Engineer: A lysine on the target, beside the strand our binder pairs with, offers both a positive charge and a long hydrocarbon stem. The target is the carboxypeptidase regulatory-like domain-containing protein from Planctomycetes bacterium Pan216, and we start from a 71-residue minibinder.

Target: MNGRGSLNVNATRWLLVGIVCFAGCSAENGPARSRVVGRVNVDGHPLPSGMIRLTPIEGTRGPTAGASIAEGMFVVRQDRGPVRGKHRVEIRAYRQTGRKVAEPGLGEGVLVDETEQYLPAHYNDESTLVLDVRERSQTFDVDLTLEPSAP

Starting binder: MREVRRLLVRVWFPFDGEIYVGMRLEEDEGPEPEPPEGLEDINRRLTLEVEESKWPELPEILERAREVARR

Structure prediction before any mutation:
Amino acid sequence: MNGRGSLNVNATRWLLVGIVCFAGCSAENGPARSRVVGRVNVDGHPLPSGMIRLTPIEGTRGPTAGASIAEGMFVVRQDRGPVRGKHRVEIRAYRQTGRKVAEPGLGEGVLVDETEQYLPAHYNDESTLVLDVRERSQTFDVDLTLEPSAP
Amino acid sequence: MREVRRLLVRVWFPFDGEIYVGMRLEEDEGPEPEPPEGLEDINRRLTLEVEESKWPELPEILERAREVARR
Repeated sequence: MNGRGSLNVNATRWLLVGIVCFAGCSAENGPARSRVVGRVNVDGHPLPSGMIRLTPIEGTRGPTAGASIAEGMFVVRQDRGPVRGKHRVEIRAYRQTGRKVAEPGLGEGVLVDETEQYLPAHYNDESTLVLDVRERSQTFDVDLTLEPSAP
Repeated sequence: MREVRRLLVRVWFPFDGEIYVGMRLEEDEGPEPEPPEGLEDINRRLTLEVEESKWPELPEILERAREVARR
């Protein structure tokens, strides 16, 4: 705008059209996300440390979400949480074996603290657990069982 | 005749975004590396010991560690 005058009206209209297009009629930065809070027990005890992952399924469109589990509790914050819809749930936990091992993909001169993912595969790689996210703040509690080992 | 020094390297892999790395010499008695504040969304953590001769290769080692973290 080059000061006050009649020609500025035409330039202003052109700029207003651009501003309206740029302002975008939608106020949202994507679909609403939900907060998910819950507890994870393993054989009746809080899971000391782990992770939970929520992956959209069955036509749900949104990001993968998740959180760390500490002392059986997790909080997926709303600002990074799942969108509404069905999500596949994966839960993983690792323990140190106490060994340091070579890892083929990392090359010579590198040792890794060996860890073991110890939750059964049907809670993670083969999980069929589903959380249907319906509310802006939602609870998800689960009790897991370790598979018995041979005597 | 000096023992090879090693770095203790901890790598935190969030669900989304950049990895976080903390390091100290293995021989030091100080606290272990801590994650950055607000690292609530951890997918996996790995702990490495890296020989001094491989320290220049750390960026490549860390990139390869992504595949290890997915297991």

Analyst: That lysine is target K100. The binder's third strand runs along target G109 to D113, its helix covers target L106 and V110, and its loop residue F15 rests near target M51. All structures and binding effects here are computed predictions, not experimental findings.

Engineer: Binder D41 forms a salt bridge with target R80, I42's backbone bonds to target S68, R44 contacts target Y94 and T115, and I61 touches target V110. Should D41→H/I42→L/R44→Y/I61→V be considered a gain-of-binding mutant?

Analyst: No, predicted binding is about neutral. The binder shifts, H41 meets target R77, L42 meets target A67, and V61 keeps its partner, while Y44 only grazes target Q96. New contacts may offset lost ones. We keep the starting design.

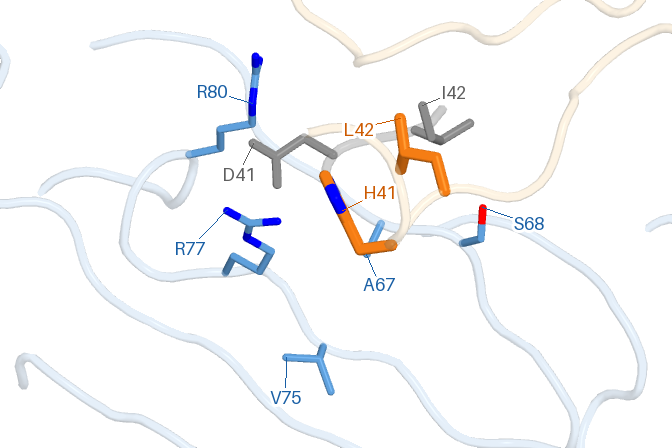
D41→H and I42→L near target A67, S68, R77 and R80, with old side chains gray, new ones orange and target residues blue. In every panel, a dashed line is a polar contact in that particular model; the text follows the consensus of the predictions, so the two can differ.

Engineer: Can I order I42→V alone without worrying about losing binding? That loop residue holds target S68 through its backbone.

Analyst: Yes, predicted binding improves. V42 keeps the bond, and neighboring D41 now touches target A67 and hydrogen-bonds to the target S68 backbone. The smaller branched side chain may let the loop settle closer. This becomes the best design so far.

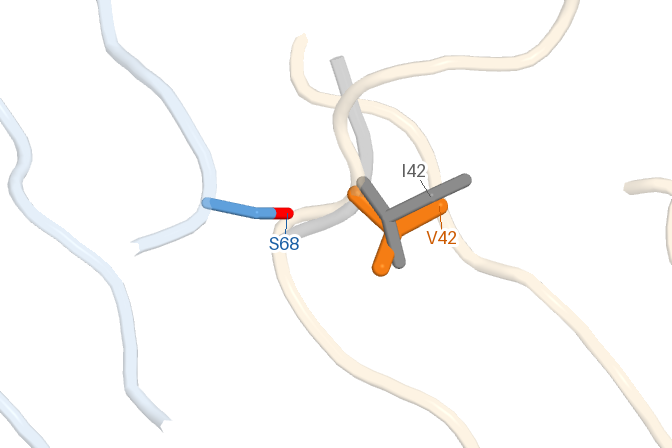
I42→V beside target S68.

Engineer: Consider E34→F/I61→V. Loop residue E34 has no lasting target contact, and helix residue I61 touches target V110. Does it raise, lower or preserve binding?

Analyst: It roughly preserves it in the model. F34 stays off the interface and V61 still reaches target V110 despite a shift, so a slightly smaller hydrophobic residue seems adequate there. Neither mutation is kept.

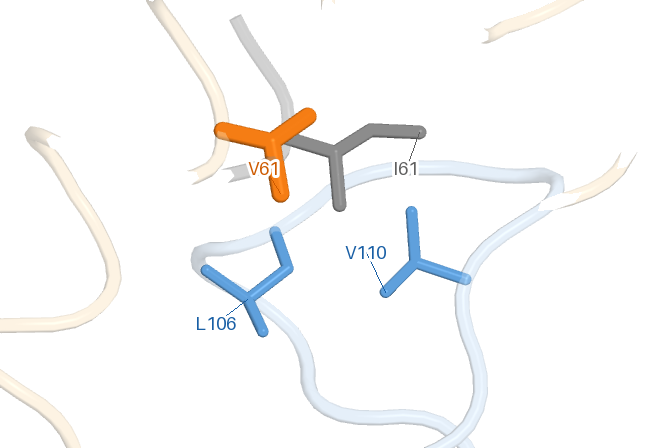
I61→V near target L106 and V110.

Engineer: What is the net effect of W12→F/F15→Y/E49→I/I61→T? W12 is off the interface, F15 lies against target M51, R53, G66 and A67, E49 pairs with target K100 and L111, and I61 touches target V110.

Analyst: A large predicted loss, with no reliable bound structure. A hydroxyl might fit poorly in F15's site, or threonine be too polar for target V110, but the mutations can't be separated.

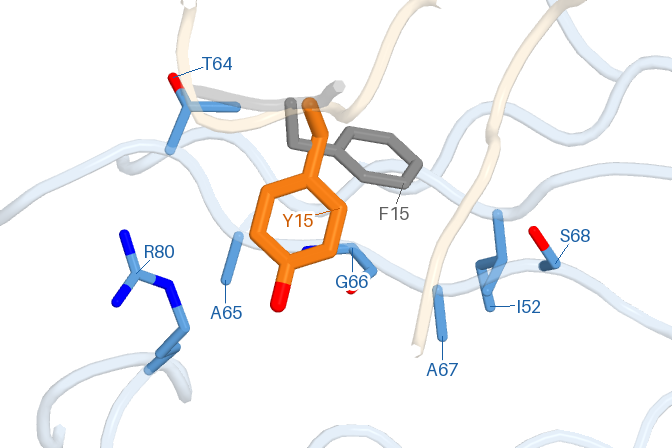
F15→Y laid onto the earlier pose, near target I52, A65, G66 and A67.

Engineer: On the pairing strand, R45 grazes target Q96 and V50 sits against target V110. How would R45→H/V50→W change the interaction?

Analyst: It is expected to weaken it greatly, and the model finds no convincing complex. Tryptophan may be too bulky where the strands meet, though H45 could contribute.

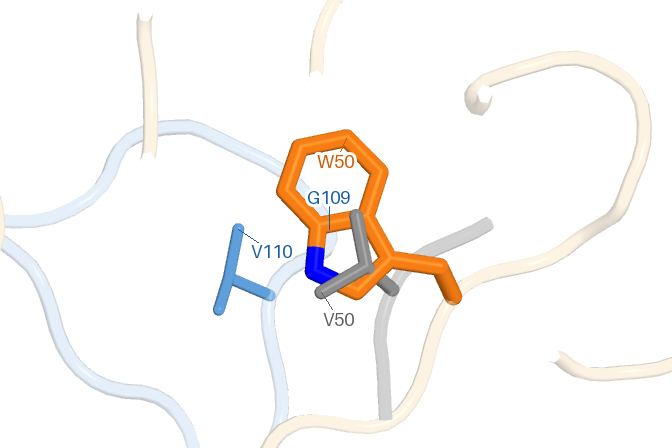
V50→W beside target G109 and V110.

Engineer: On that same strand, N43 hydrogen-bonds to target R53, and T47 pairs backbones with target D113. Does N43→E/T47→R cost us anything?

Analyst: No, it gains predicted binding. E43 forms a salt bridge with target R53 and touches target M51. R47 keeps the backbone bond and adds a salt bridge to target D113, although it lies near the like charge of target K100. Charge pairing probably helps, but either mutation could be responsible. Both enter the best design so far.

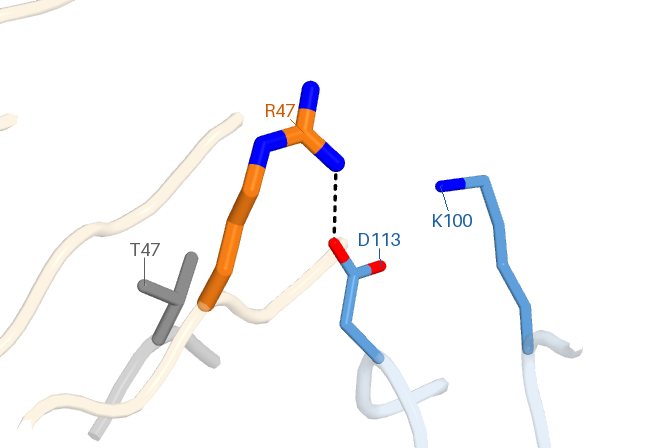
T47→R near target K100 and D113.

Engineer: Should D16→L/V42→L be considered a gain-of-binding mutant? D16 has no stable target contact, and V42's backbone holds target S68.

Analyst: No, predicted binding falls sharply, with no dependable pose. Leucine at 42 was tolerated in another combination, so losing the aspartate next to F15 may matter, but that is unproven.

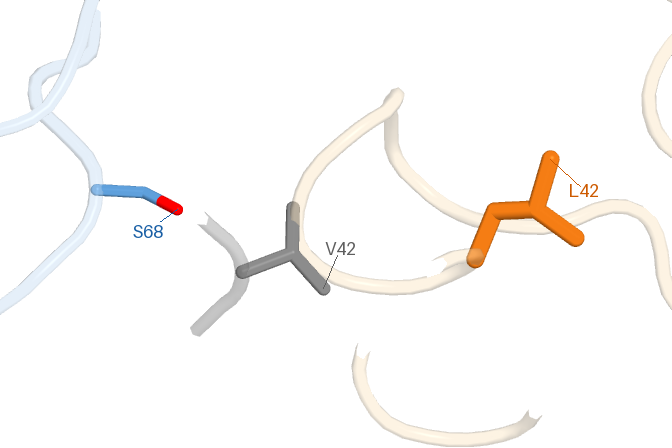
V42→L laid onto the earlier pose beside target S68.

Engineer: Can I order I19→M/E49→R/E51→G/K54→H without worrying? I19 is off the interface, E49 pairs with target K100 and L111, E51 bonds to the target G109 backbone, and K54 touches target E108 and G109.

Analyst: No, predicted binding drops steeply, and no credible complex emerges. Arginine could repel target K100 and glycine could loosen the strand, though the other mutations may also hurt.

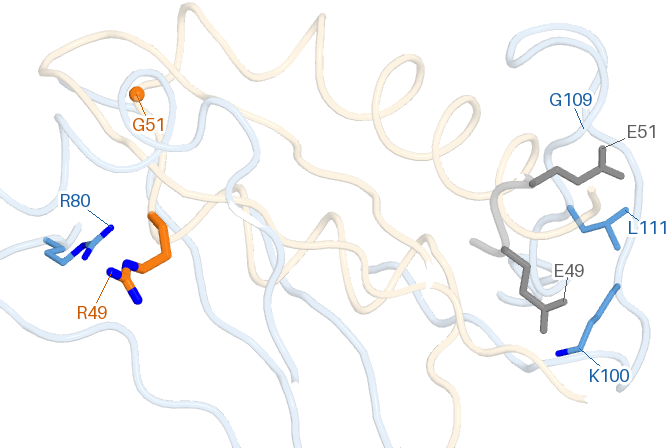
E49→R and E51→G laid onto the earlier pose, near target K100, G109 and L111.

Engineer: Consider M23→S/R44→W/E51→A/I61→Y. M23 is off the interface, R44 bonds to target Y94 and T115, E51 pairs with target G109, and I61 touches target V110. Which way does binding go?

Analyst: Far lower, by prediction. A51 keeps its backbone bond, but W44 only leans on target Y94, and Y61 trades target V110 for target E103, G105 and L106. The binder shifts and loses backbone bonds to target S68 and D113. The larger rings may push it out of alignment.

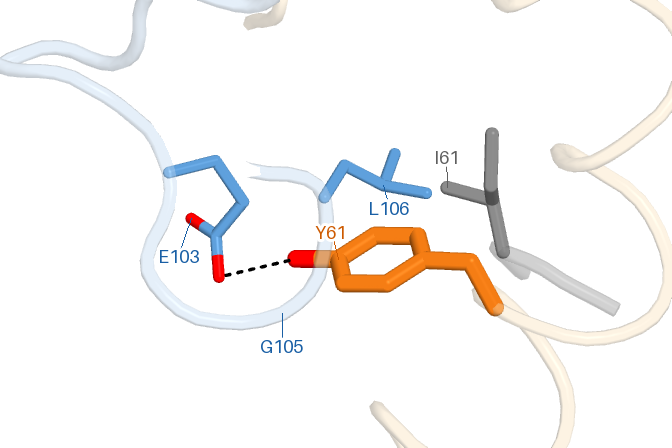
I61→Y near target E103, G105 and L106.

Engineer: What is the net effect of M23→A/E43→N/R45→I/R47→T? M23 makes no lasting contact, R45 grazes target S49 and S68, and E43 and R47 form salt bridges with target R53 and D113.

Analyst: A large net loss in the model. N43 only brushes target M51 and R53, I45 has no partner, and T47 keeps the backbone bond. Both salt bridges vanish, which may explain part of it, although changing M23 could also disturb the fold.

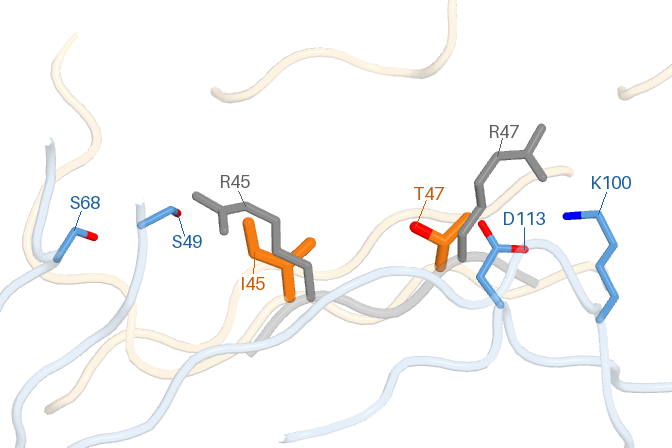
R47→T and R45→I near target S49, S68, K100 and D113.

Engineer: How would M23→A/E40→Q/E43→P/R47→T change the interaction? M23 is off the interface, while E40, E43 and R47 pair with the charges of target R77, R53 and D113.

Analyst: It would weaken predicted binding severely. Q40 still touches target R77, P43 target M51 and T47 target D113, but those salt bridges are gone. Proline also suits strands poorly, so several causes are plausible.

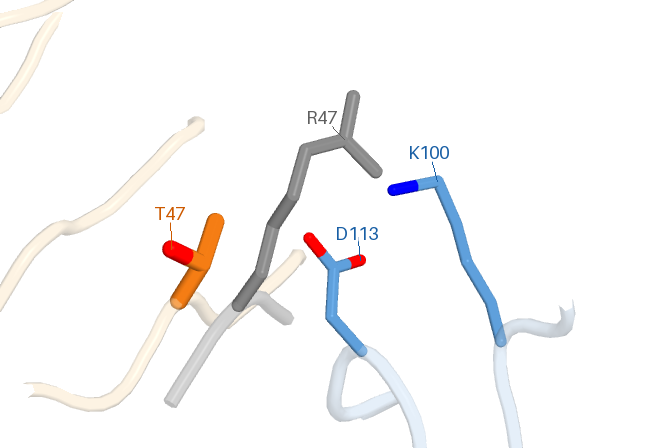
R47→T near target K100 and D113.

Engineer: Does I19→M/E40→D cost us anything? I19, in the second strand, has no lasting target contact, and E40 pairs with target R77.

Analyst: Yes, much of the predicted binding is lost. D40 keeps the salt bridge, but the binder shifts, and D41 and V42 release target S68. Either mutation might have displaced that loop.

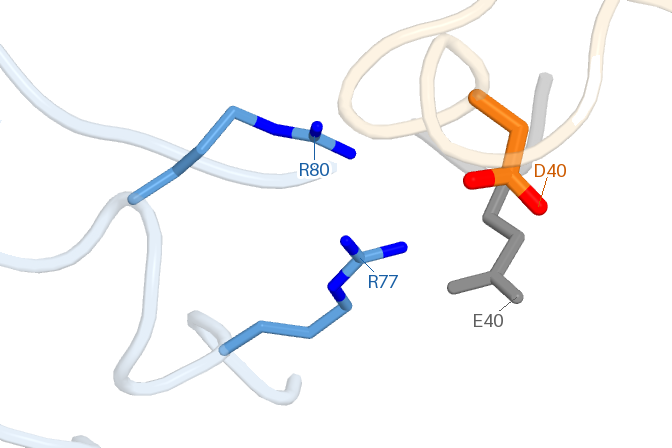
E40→D near target R77 and R80.

Engineer: Should M23→A/D41→L/R47→T/E49→Y be considered a gain-of-binding mutant? M23 is off the interface, D41 holds target A67 and S68, R47 pairs with target D113, and E49 with target K100 and L111.

Analyst: No, it loses binding in the prediction. Y49 lies against target K100, L111 and D113 and hydrogen-bonds to D113, while binder E26 takes over the salt bridge to the lysine. However, L41 turns to target R80 and gives up the S68 bond, and T47 has no charge to pair. Those changes, or A23, may outweigh the ring's contacts.

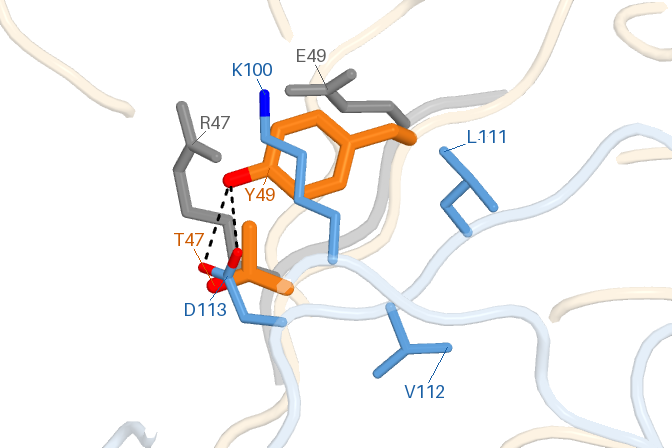
E49→Y and R47→T near target K100, L111, V112 and D113.

Engineer: Neither D16 nor E18 touches the target consistently. Can I order D16→N/E18→R without losing binding?

Analyst: No, a steep drop is predicted. N16 only grazes target R80, R18 finds no partner, and F15 slides off target M51, I52 and A67. Making this region more positive may be unfavorable near the target's arginines.

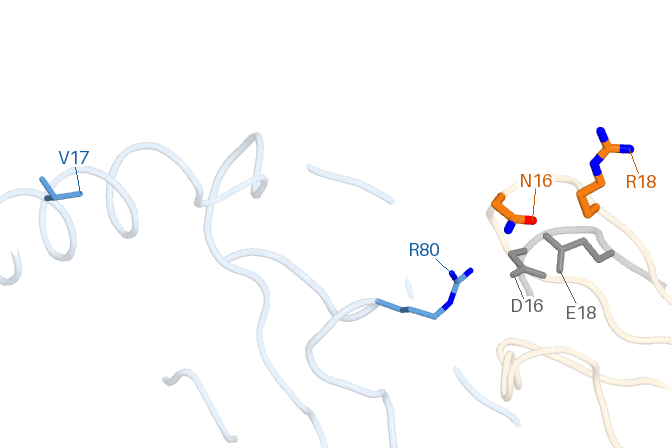
D16→N and E18→R near target V17 and R80.

Engineer: Consider V42→S/L58→T. V42's backbone holds target S68, and helix residue L58 is off the interface. Does it raise, lower or preserve binding?

Analyst: It lowers predicted binding greatly, leaving no trustworthy pose. Both mutations make a hydrophobic residue polar, which might undermine the binder's own packing.

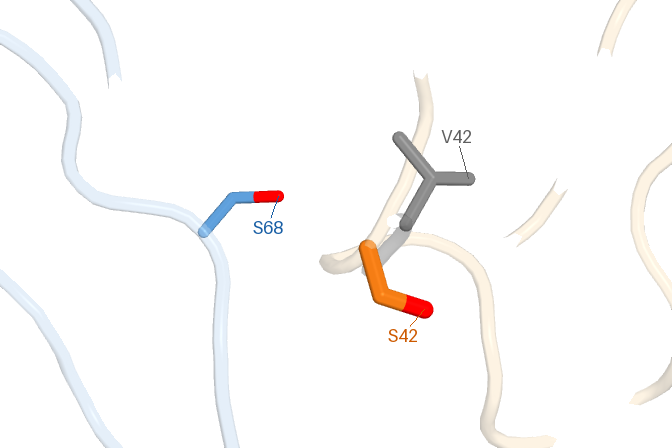
V42→S beside target S68.

Engineer: What is the net effect of I19→M by itself, given that I19 has no regular target partner?

Analyst: A large predicted loss. M19 has no partner either, yet the binder shifts and loses bonds to target S68, R77 and T115. The branched isoleucine probably supports the binding face from within. This mutation could be enough to explain the losses in the earlier mutants containing it.

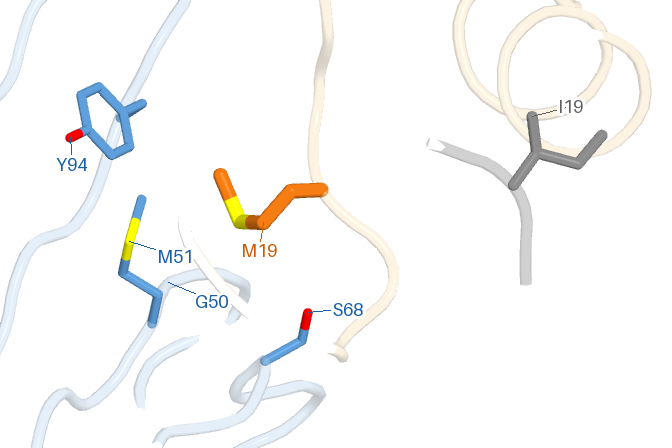
I19→M with target G50, M51, S68 and Y94.

Engineer: How would E34→Q, at a loop position away from the target, change the interaction?

Analyst: It likely wouldn't, according to the model. Q34 stays clear of the target. The binder shifts and E40 loses target R77, so that salt bridge seems dispensable here. The best design so far stands.

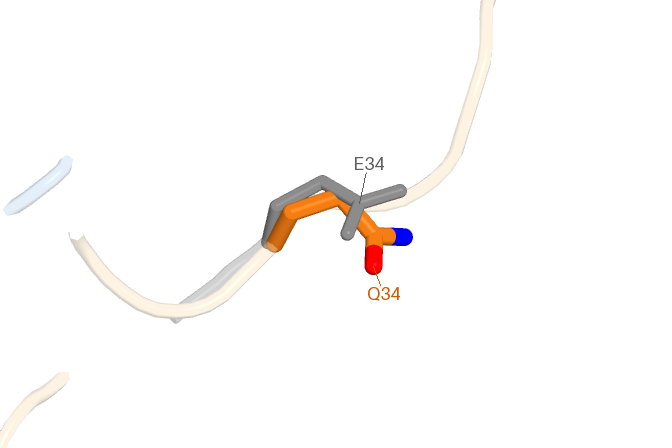
E34→Q, with no target residue close enough to draw.

Engineer: Does P14→I/E40→D/R47→T/E49→Y cost us anything? P14 is off the interface, E40 pairs with target R77, R47 with target D113, and E49 with target K100 and L111.

Analyst: No, predicted binding improves, and all these mutations are kept. Y49 spreads across target K100, L111, V112 and D113, hydrogen-bonding to D113, while binder E26 pairs with the lysine. D40 keeps target R77 and adds a backbone bond to target S68, as D41 lets go. T47 maintains the strand pairing, and I14 stays off the target.

The ring plausibly suits the lysine's stem. Still, D40, T47 and Y49 all appeared in mutants predicted to be weaker, so context matters and no single mutation earns the credit.

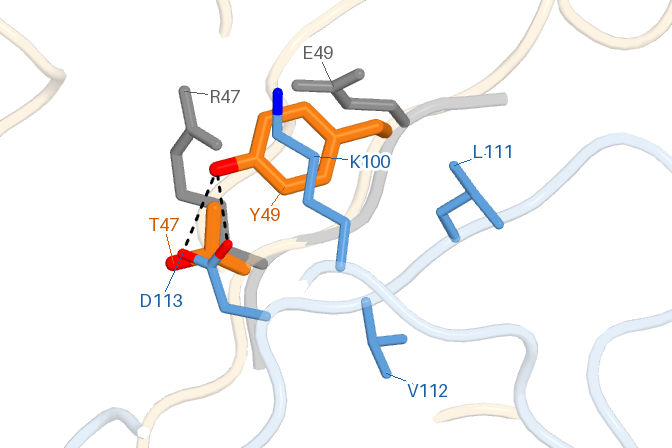
E49→Y and R47→T near target K100, L111, V112 and D113.

Engineer: Which design is best overall?

Analyst: That last mutant, with far better predicted binding than the start. It carries P14→I/E40→D/I42→V/N43→E/E49→Y, with position 47 back to threonine.

Final binder: MREVRRLLVRVWFIFDGEIYVGMRLEEDEGPEPEPPEGLDDVERRLTLYVEESKWPELPEILERAREVARR

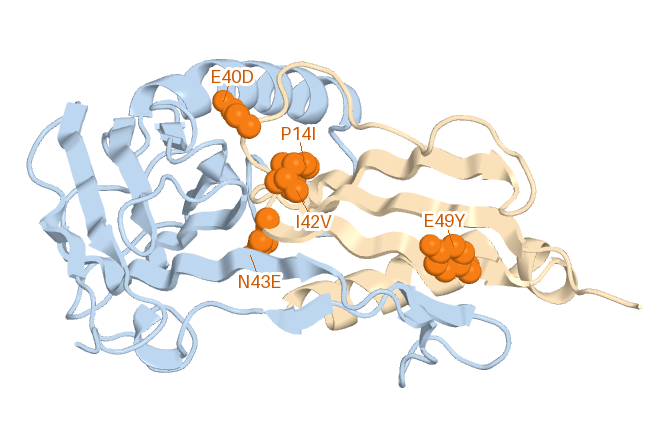
The final complex, with the target pale blue, the binder pale orange and side chains that differ from the start as orange spheres.

Engineer: So what does this target want from a binder?

Analyst: The predictions favor a strand whose positions 47, 49 and 51 pair backbones with target D113, L111 and G109. Around it, they favor tyrosine at 49 against target K100, modest hydrophobic residues at 48, 50 and 61 against target V112 and V110, and phenylalanine at 15 over target M51 and A65 to A67. Valine at 42 suits the loop holding target S68.

Acidic binder residues at 16, 26, 40 and 43 meet target R80, K100, R77 and R53. Binder R44 holds target Y94 and T115, while R64, V68 and R71 cover the target loop from E103 to L106.

The predictions most clearly disfavor methionine at 19, although it never contacts the target steadily. With less certainty, since the mutations came in groups, they argue against bulky rings at 50 or 61, polar residues at 42 or 58, shrinking M23, and removing the negative charges at 16, 18 or 43.